# Side-chain changes in a minibinder against mycoredoxin

The target is mycoredoxin, a small redox protein from Mycobacteriales, and the binder is a 90-residue minibinder.

Target sequence: MTTPIDTPQTSEHVTIYATKWCPFCIRLVSALKVKGVPFEAWDVDKHEDLGEWVKSVNEGNRVVPTVLYSDGTHATNPSSDEVERKYEELAQS

Starting binder sequence: FHGEFDEEEVEEKMRAMAPEYARVILDIIDEMGGSEELRRRFLEAMERLRRKGEIFLRAMARLIKFLIYADDITERSFSRFIEELERMAR

Backbone model:
Amino acid sequence: MTTPIDTPQTSEHVTIYATKWCPFCIRLVSALKVKGVPFEAWDVDKHEDLGEWVKSVNEGNRVVPTVLYSDGTHATNPSSDEVERKYEELAQS
Amino acid sequence: FHGEFDEEEVEEKMRAMAPEYARVILDIIDEMGGSEELRRRFLEAMERLRRKGEIFLRAMARLIKFLIYADDITERSFSRFIEELERMAR
């Protein structure tokens, strides 16, 4: 029996669920810092509830990086350019 | 930004993935418009560190910590961090 997993509450337009050892996660976080895009990042190895949400939106797989946007949409392993474009859309509101 | 950083845990995870990290770091240097000198210093330090076994893994873990927690990633801040890699490579 599967229980629905609530979307996490967030305080930034861009929130990244990641691990600190994953090369794709490191690339995304570093690239966003270079671009100046504000974000929060959470280590899903240290936050089991967030890891469960990540699985729930990735067909049961703990896929990182997974990005949650302030409008409730998400993206799995997006490029930094994709995240920047989405952030700019969200920030214009 | 949230969560503790455990360097020993990261070292263990990196043992199987070290080549991917080197490529990621070179991509980041390129993305920030990093100088050829910065790229050369990084590659030279990495070549020396590869021969040092566990010191190499520790150096990579510290580099990842820098990339995750640094307030900015610029020629200046990256160059300052590479001095640490160069010291470990001696």

The site on the target centers on a helical face running from Pro23 to Lys35. Beside it lie a loop carrying Lys20 and Trp21 and a strand that includes Ala41, Trp42 and Asp43. The binder meets these with its first and third helices and its loops.

None of these binders was made or assayed, so all structures and binding effects are predictions. Each step is compared with the current lead, meaning the best design so far.

## Step 1: valine in place of Lys13

With valine here, the design is less likely to bind, by the model. Lys13, in the binder's first helix, lies against target Trp21, which a short, branched side chain may fail to reach. The variant has no reliable modelled placement to check this against.

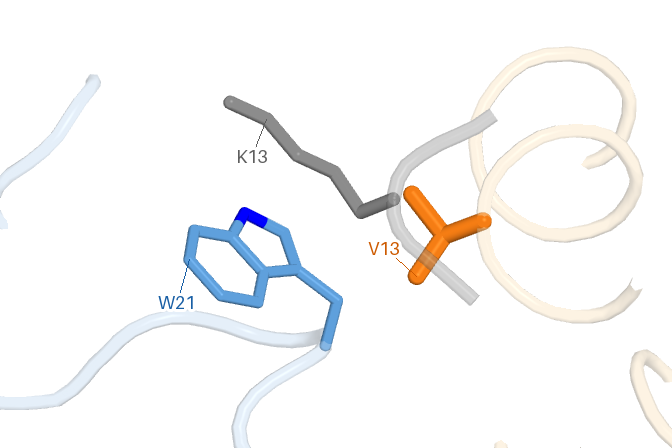
Valine (orange) in place of binder Lys13 (gray), with target Trp21 in blue. These views use one predicted model apiece and draw its polar contacts as dashes; only those that persist from model to model count as bonds in the text.

## Step 2: methionine in place of Ile28

The calculation disfavors methionine. The original isoleucine, also in the first helix, rests on target Ser30. A longer, more flexible chain may fit there less well, though the new complex is too uncertain to show its contacts.

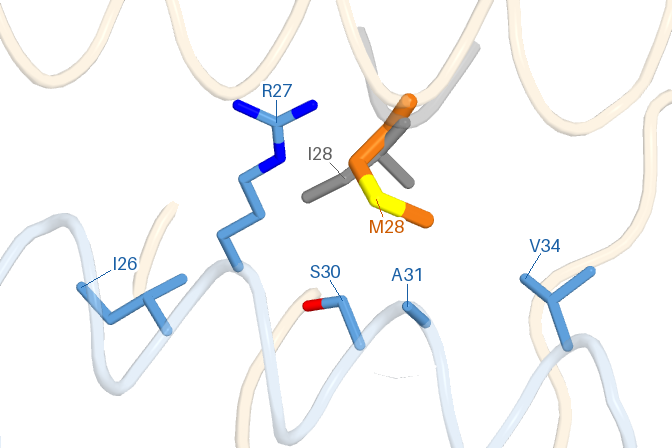
Methionine in place of binder Ile28, with target Ile26, Arg27, Ser30, Ala31 and Val34.

## Step 3: lysine in place of Met32

The lysine variant is expected to be a far weaker binder. Met32 reaches from the binder's first helix to target Val34. No dependable arrangement emerges for the variant, but a charge would plausibly be costly against that nonpolar side chain.

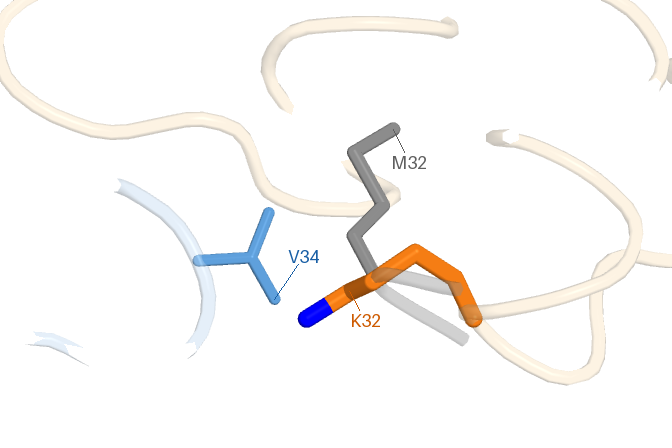
Lysine in place of binder Met32, beside target Val34.

## Step 4: serine in place of Val10, leucine in place of Ile68

This pair is favored by the calculation and becomes the current lead. In the binder's third helix, Leu68 keeps isoleucine's contact with target Lys20 and its backbone hydrogen bond to Lys33, and adds target Ile26 and Val29. In the binder's loop, Val10 only grazes target Trp21, and serine finds no consistent partner.

Better nonpolar packing by leucine is a reasonable explanation, but neither change is tried alone.

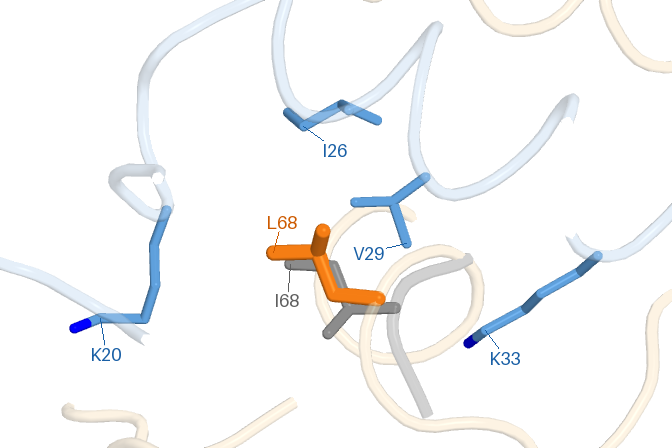
Leucine in place of binder Ile68, with target Lys20, Ile26, Val29 and Lys33.

## Step 5: aspartate in place of Glu4

Aspartate leaves the design about as likely to bind, by the model, and is not kept. Either acid at this loop position only skims target Lys20 and Lys46, so shortening it probably gives up little.

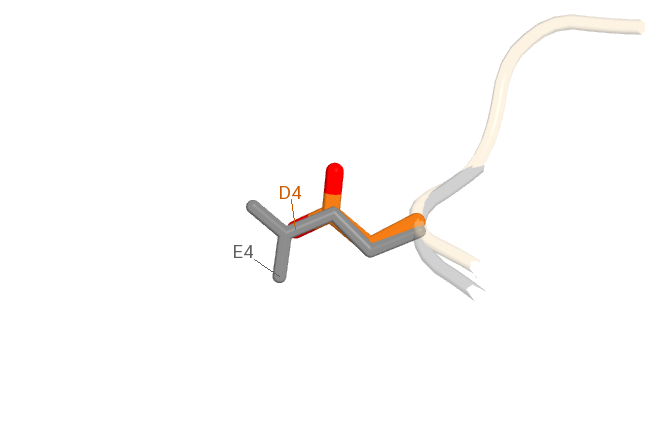
Aspartate in place of binder Glu4, with no target residue near enough to draw.

## Step 6: isoleucine in place of Ala22

Isoleucine is expected to give a stronger binder, and it joins the current lead. Neither residue at this first-helix position makes lasting contact with the target, so the contacts do not explain the gain. The larger side chain may improve the binder's internal packing.

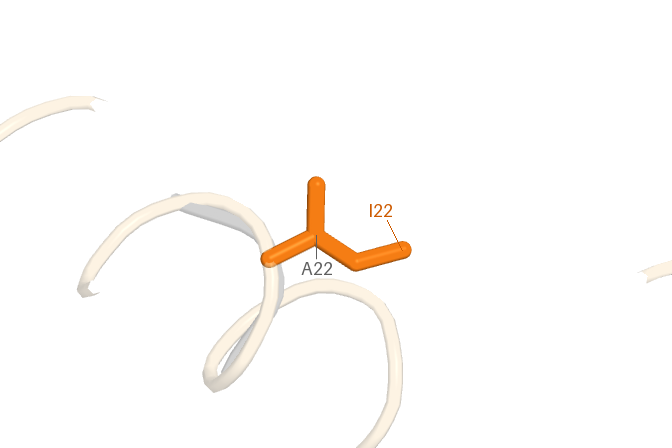
Isoleucine in place of binder Ala22, with no target residue close enough to show.

## Step 7: asparagine in place of His2

The calculation neither favors nor disfavors asparagine, so histidine stays. Both pair their backbone with that of target Ala41 and Asp43 and lean on Trp42. Asparagine adds a hydrogen bond to the Ala41 backbone without apparent benefit, suggesting that the shared contacts matter more.

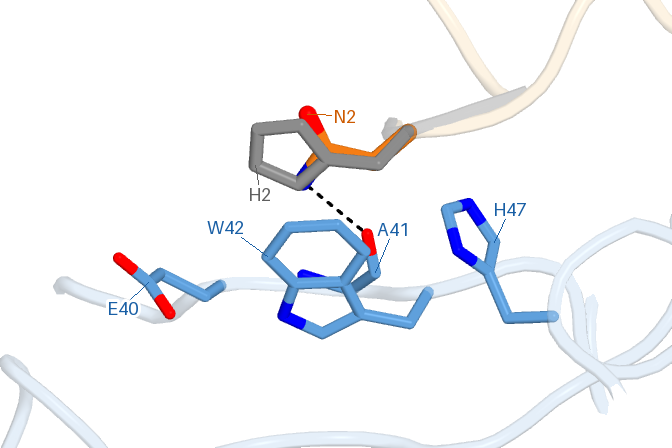
Asparagine in place of binder His2, with target Glu40, Ala41, Trp42 and His47.

## Step 8: glutamine in place of Glu4

With glutamine, expected binding is about the same, and the change is left behind. Glutamate's glancing contacts give way to a backbone hydrogen bond with target Lys20. Together with step 5, this suggests that neither charge nor exact length is critical here.

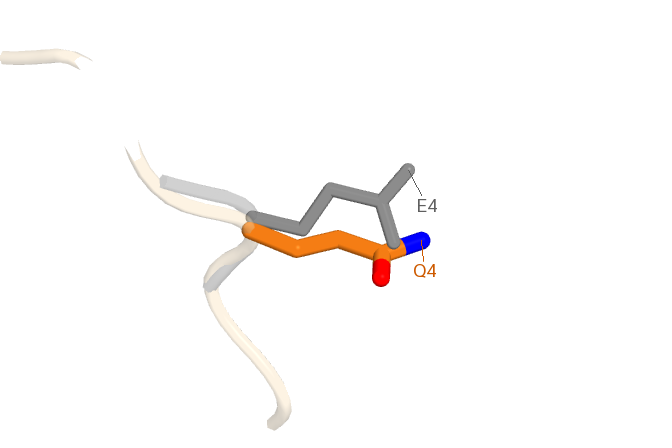
Glutamine in place of binder Glu4, with no target residue within drawing range.

## Step 9: arginine in place of Leu68

Arginine makes the design less likely to bind, by the model. It keeps the backbone bond to target Lys33 and forms a hydrogen bond to the Lys20 backbone, but loses leucine's packing against Lys20, Ile26 and Val29. A polar bond seems a poor trade for covering that largely nonpolar patch.

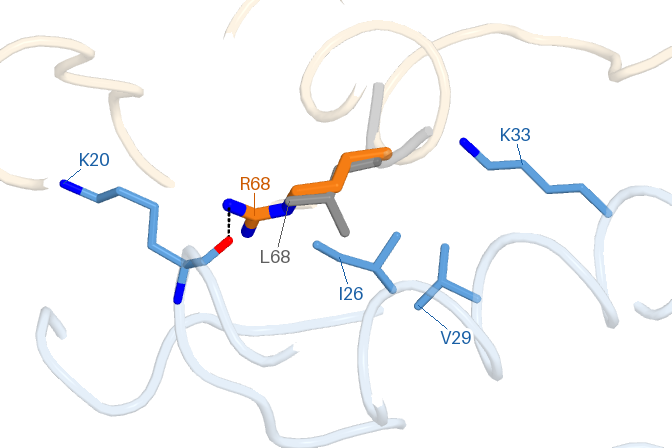
Arginine in place of binder Leu68, with target Lys20, Ile26, Val29 and Lys33.

## Step 10: tyrosine in place of Gly3, glutamate in place of Leu68

The calculation strongly disfavors this combination. Where glycine hardly meets the target, binder Tyr3 lies against target Thr19 and Lys20 and hydrogen-bonds to the Thr19 backbone. Binder Glu68 retains only the backbone bond to target Lys33.

Losing leucine's packing echoes step 9, though tyrosine may share the blame.

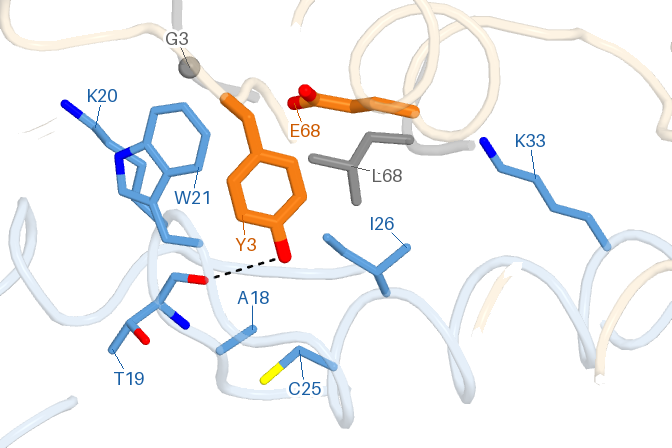
Tyrosine in place of binder Gly3 and glutamate in place of Leu68, with the old binder laid onto the new pose near target Thr19, Lys20, Ile26 and Lys33.

## Step 11: lysine in place of Gly3, phenylalanine in place of Glu20

This variant is expected to bind about as well as the current lead, and neither change is carried forward. Binder Phe20 touches target Pro23 just as glutamate does, while Lys3 has no regular partner. Binder His2 loses its backbone pairing with the target strand, and the salt bridge to target Lys46 passes from binder Glu9 to Asp6. Gains and losses may cancel.

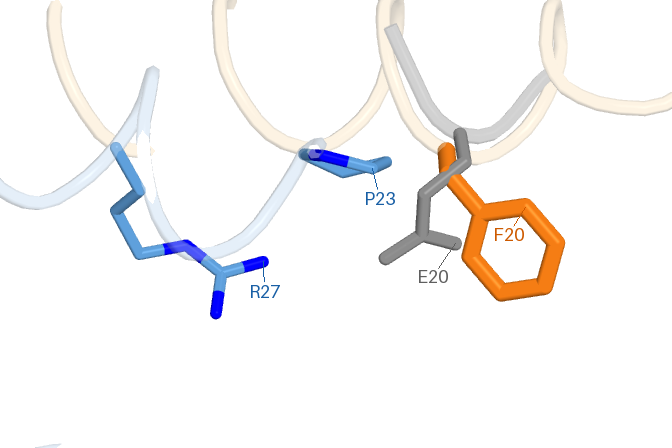
Phenylalanine in place of binder Glu20, with target Pro23 and Arg27.

## Step 12: lysine in place of Phe5, tyrosine in place of Leu67

Together these make binding far less likely, by the model. Binder Lys5 gives up most of phenylalanine's contact with target Lys20, perhaps because like charges repel. Binder Tyr67 keeps leucine's contacts with target Ile26 and Lys33 and adds Ser30, but neighboring Leu68 loses Ile26, possibly through crowding. Either change could be responsible.

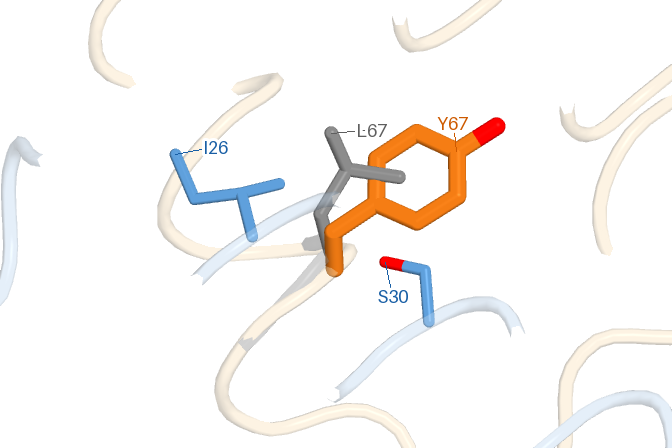
Tyrosine in place of binder Leu67, with target Ile26 and Ser30.

## Step 13: glutamate in place of Ile28

A much weaker binder is expected with glutamate. In the current lead, isoleucine sits against target Ser30 and Ala31. Glutamate hydrogen-bonds to Ser30 and trades Ala31 for Val34, while binder Tyr21 loses its hold on target Trp21 and Pro23. Accommodating the charge appears to disturb the fit further along the helix.

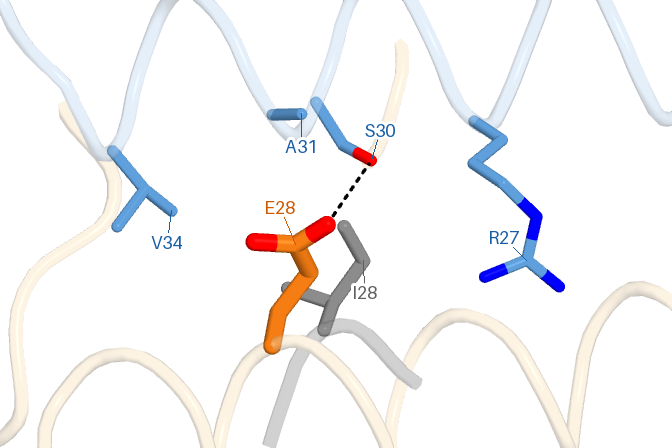
Glutamate in place of binder Ile28, with target Arg27, Ser30, Ala31 and Val34.

## Step 14: phenylalanine in place of Ile28

Phenylalanine is heavily disfavored by the calculation. The ring keeps target Ser30 but shifts from Ala31 to Val34, which binder Ile73 no longer reaches. With methionine and glutamate also disfavored, the position seems to need isoleucine's compact shape, and nonpolar character alone is not enough.

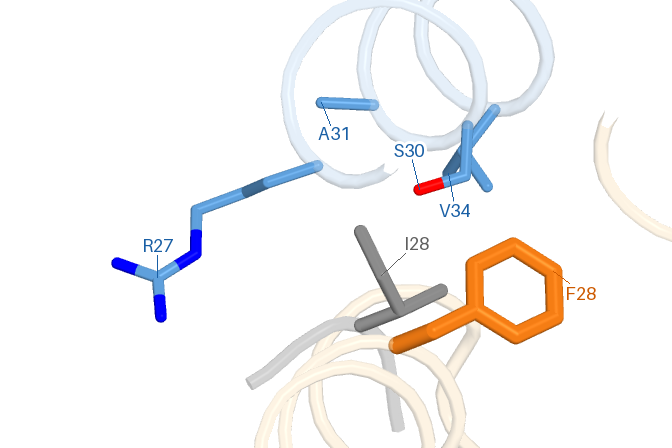
Phenylalanine in place of binder Ile28, with target Arg27, Ser30, Ala31 and Val34.

## Step 15: tryptophan in place of Tyr21

The model rates the tryptophan variant less likely to bind. Binder Tyr21 nestles against target Trp21, Pro23 and Ile26 and hydrogen-bonds to the backbone of that target tryptophan. The larger ring keeps the packing and adds target Cys22, but drops the hydrogen bond. Extra surface apparently does not compensate.

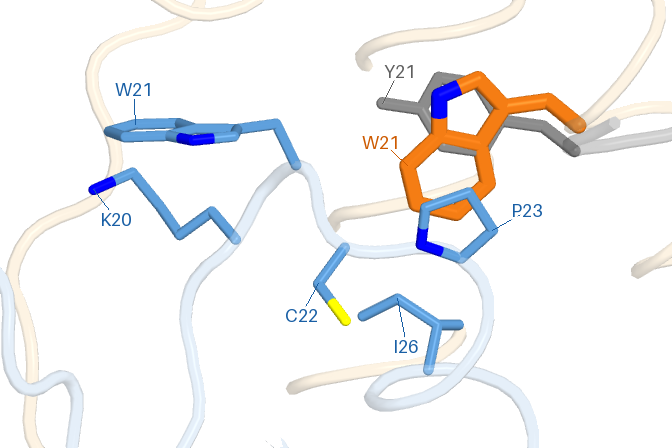
Tryptophan in place of binder Tyr21, with target Lys20, Trp21, Cys22, Pro23 and Ile26.

## Step 16: isoleucine in place of Met32

Isoleucine here is expected to weaken binding. Both residues meet target Val34, so the contacts offer no clear reason. Read alongside the larger drop with lysine, the result suggests a preference for a chain that is both nonpolar and unbranched.

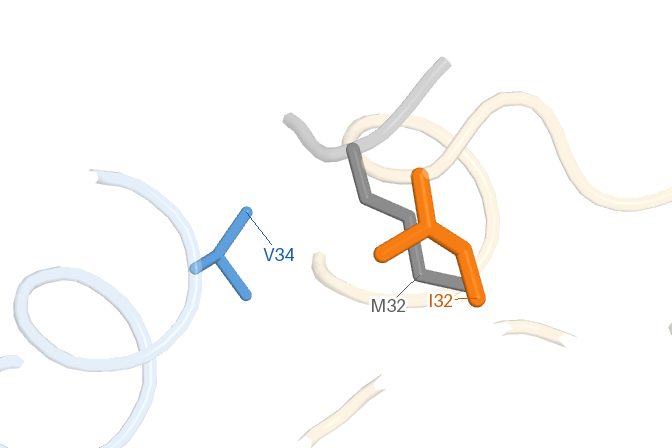
Isoleucine in place of binder Met32, beside target Val34.

## Step 17: aspartate in place of Phe1, glycine in place of Leu67

The calculation disfavors this pair. Binder Phe1 spreads across target Ala18, Lys20, Ala41 and Asp43. Aspartate holds none of these, and neighboring His2 loses its grip on the target strand. Binder Gly67 gives up target Ile26, and its backbone bond moves from Lys33 to Ser30. Both changes remove nonpolar surface, and their costs cannot be separated.

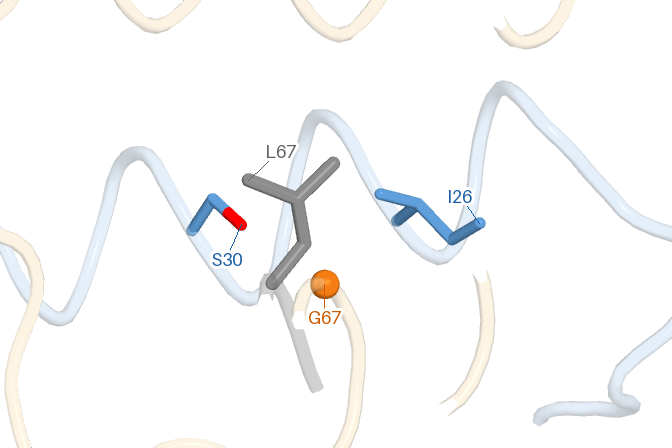
Glycine in place of binder Leu67, with target Ile26 and Ser30.

## Step 18: glutamine in place of Tyr21

Binding is less likely with glutamine, by the model. It preserves the hydrogen bond to the backbone of target Trp21 but loses the ring's packing against that residue, Pro23 and Ile26. This complements step 15: tyrosine probably suits the spot because it supplies both ring and bond.

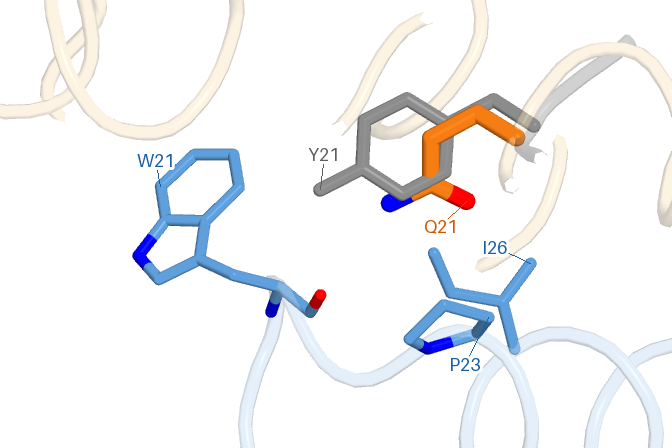
Glutamine in place of binder Tyr21, with target Trp21, Pro23 and Ile26.

## Step 19: alanine in place of Ile25

The alanine variant is expected to be a far stronger binder and becomes the current lead. Neither side chain at this first-helix position consistently touches the target, though binder Ile64 now reaches target Trp21. Removing bulk may let the binder's helices settle differently, but the contacts alone do not explain so large a gain.

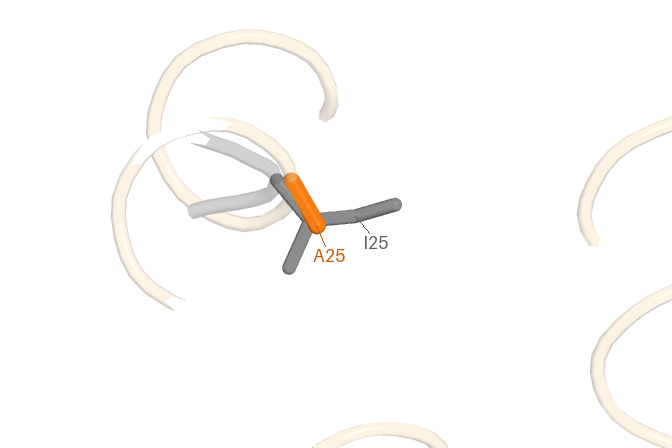
Alanine in place of binder Ile25, with no target residue near enough to draw.

## The final design

The best design overall comes from step 19 and is far more likely to bind than the start, by the model, with a confidently predicted interface. It carries serine in place of Val10, isoleucine in place of Ala22, alanine in place of Ile25 and leucine in place of Ile68. In this complex, binder Ser10 also touches target Trp21.

Final binder sequence: FHGEFDEEESEEKMRAMAPEYIRVALDIIDEMGGSEELRRRFLEAMERLRRKGEIFLRAMARLIKFLLYADDITERSFSRFIEELERMAR

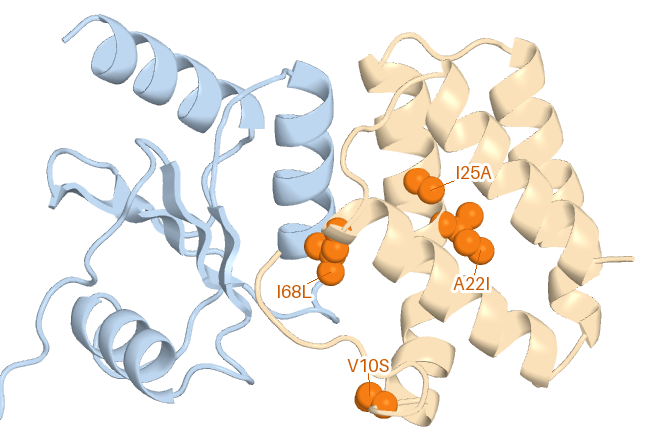
The whole final complex, with the target pale blue, the binder pale orange and side chains that differ from the start as orange spheres.

## What this target wants from a binder

The predictions favor closely fitted nonpolar side chains along the target's helix. On the binder, that means leucine at 68 over target Ile26 and Val29, isoleucine at 28 against Ser30 and Ala31, and methionine at 32 on Val34. Near target Trp21, they favor tyrosine at binder position 21, apparently for its ring and hydrogen bond together, and lysine over valine at 13. Binder Phe1, Phe5 and Leu67 also look worth keeping, although that evidence comes from paired changes.

Polar contacts surround this patch in the model. Binder His2 pairs with the target strand, the backbone around binder Leu68 bonds to target Lys33, and binder Glu9, Asp27 and Glu31 form salt bridges with target Lys46, Arg27 and Lys35, respectively. Binder positions 2 and 4 tolerate the polar replacements tried. Away from direct contact, the calculation prefers the larger isoleucine at binder position 22 and, strongly, the smaller alanine at 25.

The predictions argue against charges at binder positions 28, 32 and 68, against longer or bulkier side chains at 28, and against giving up either the ring or the hydrogen bond at 21.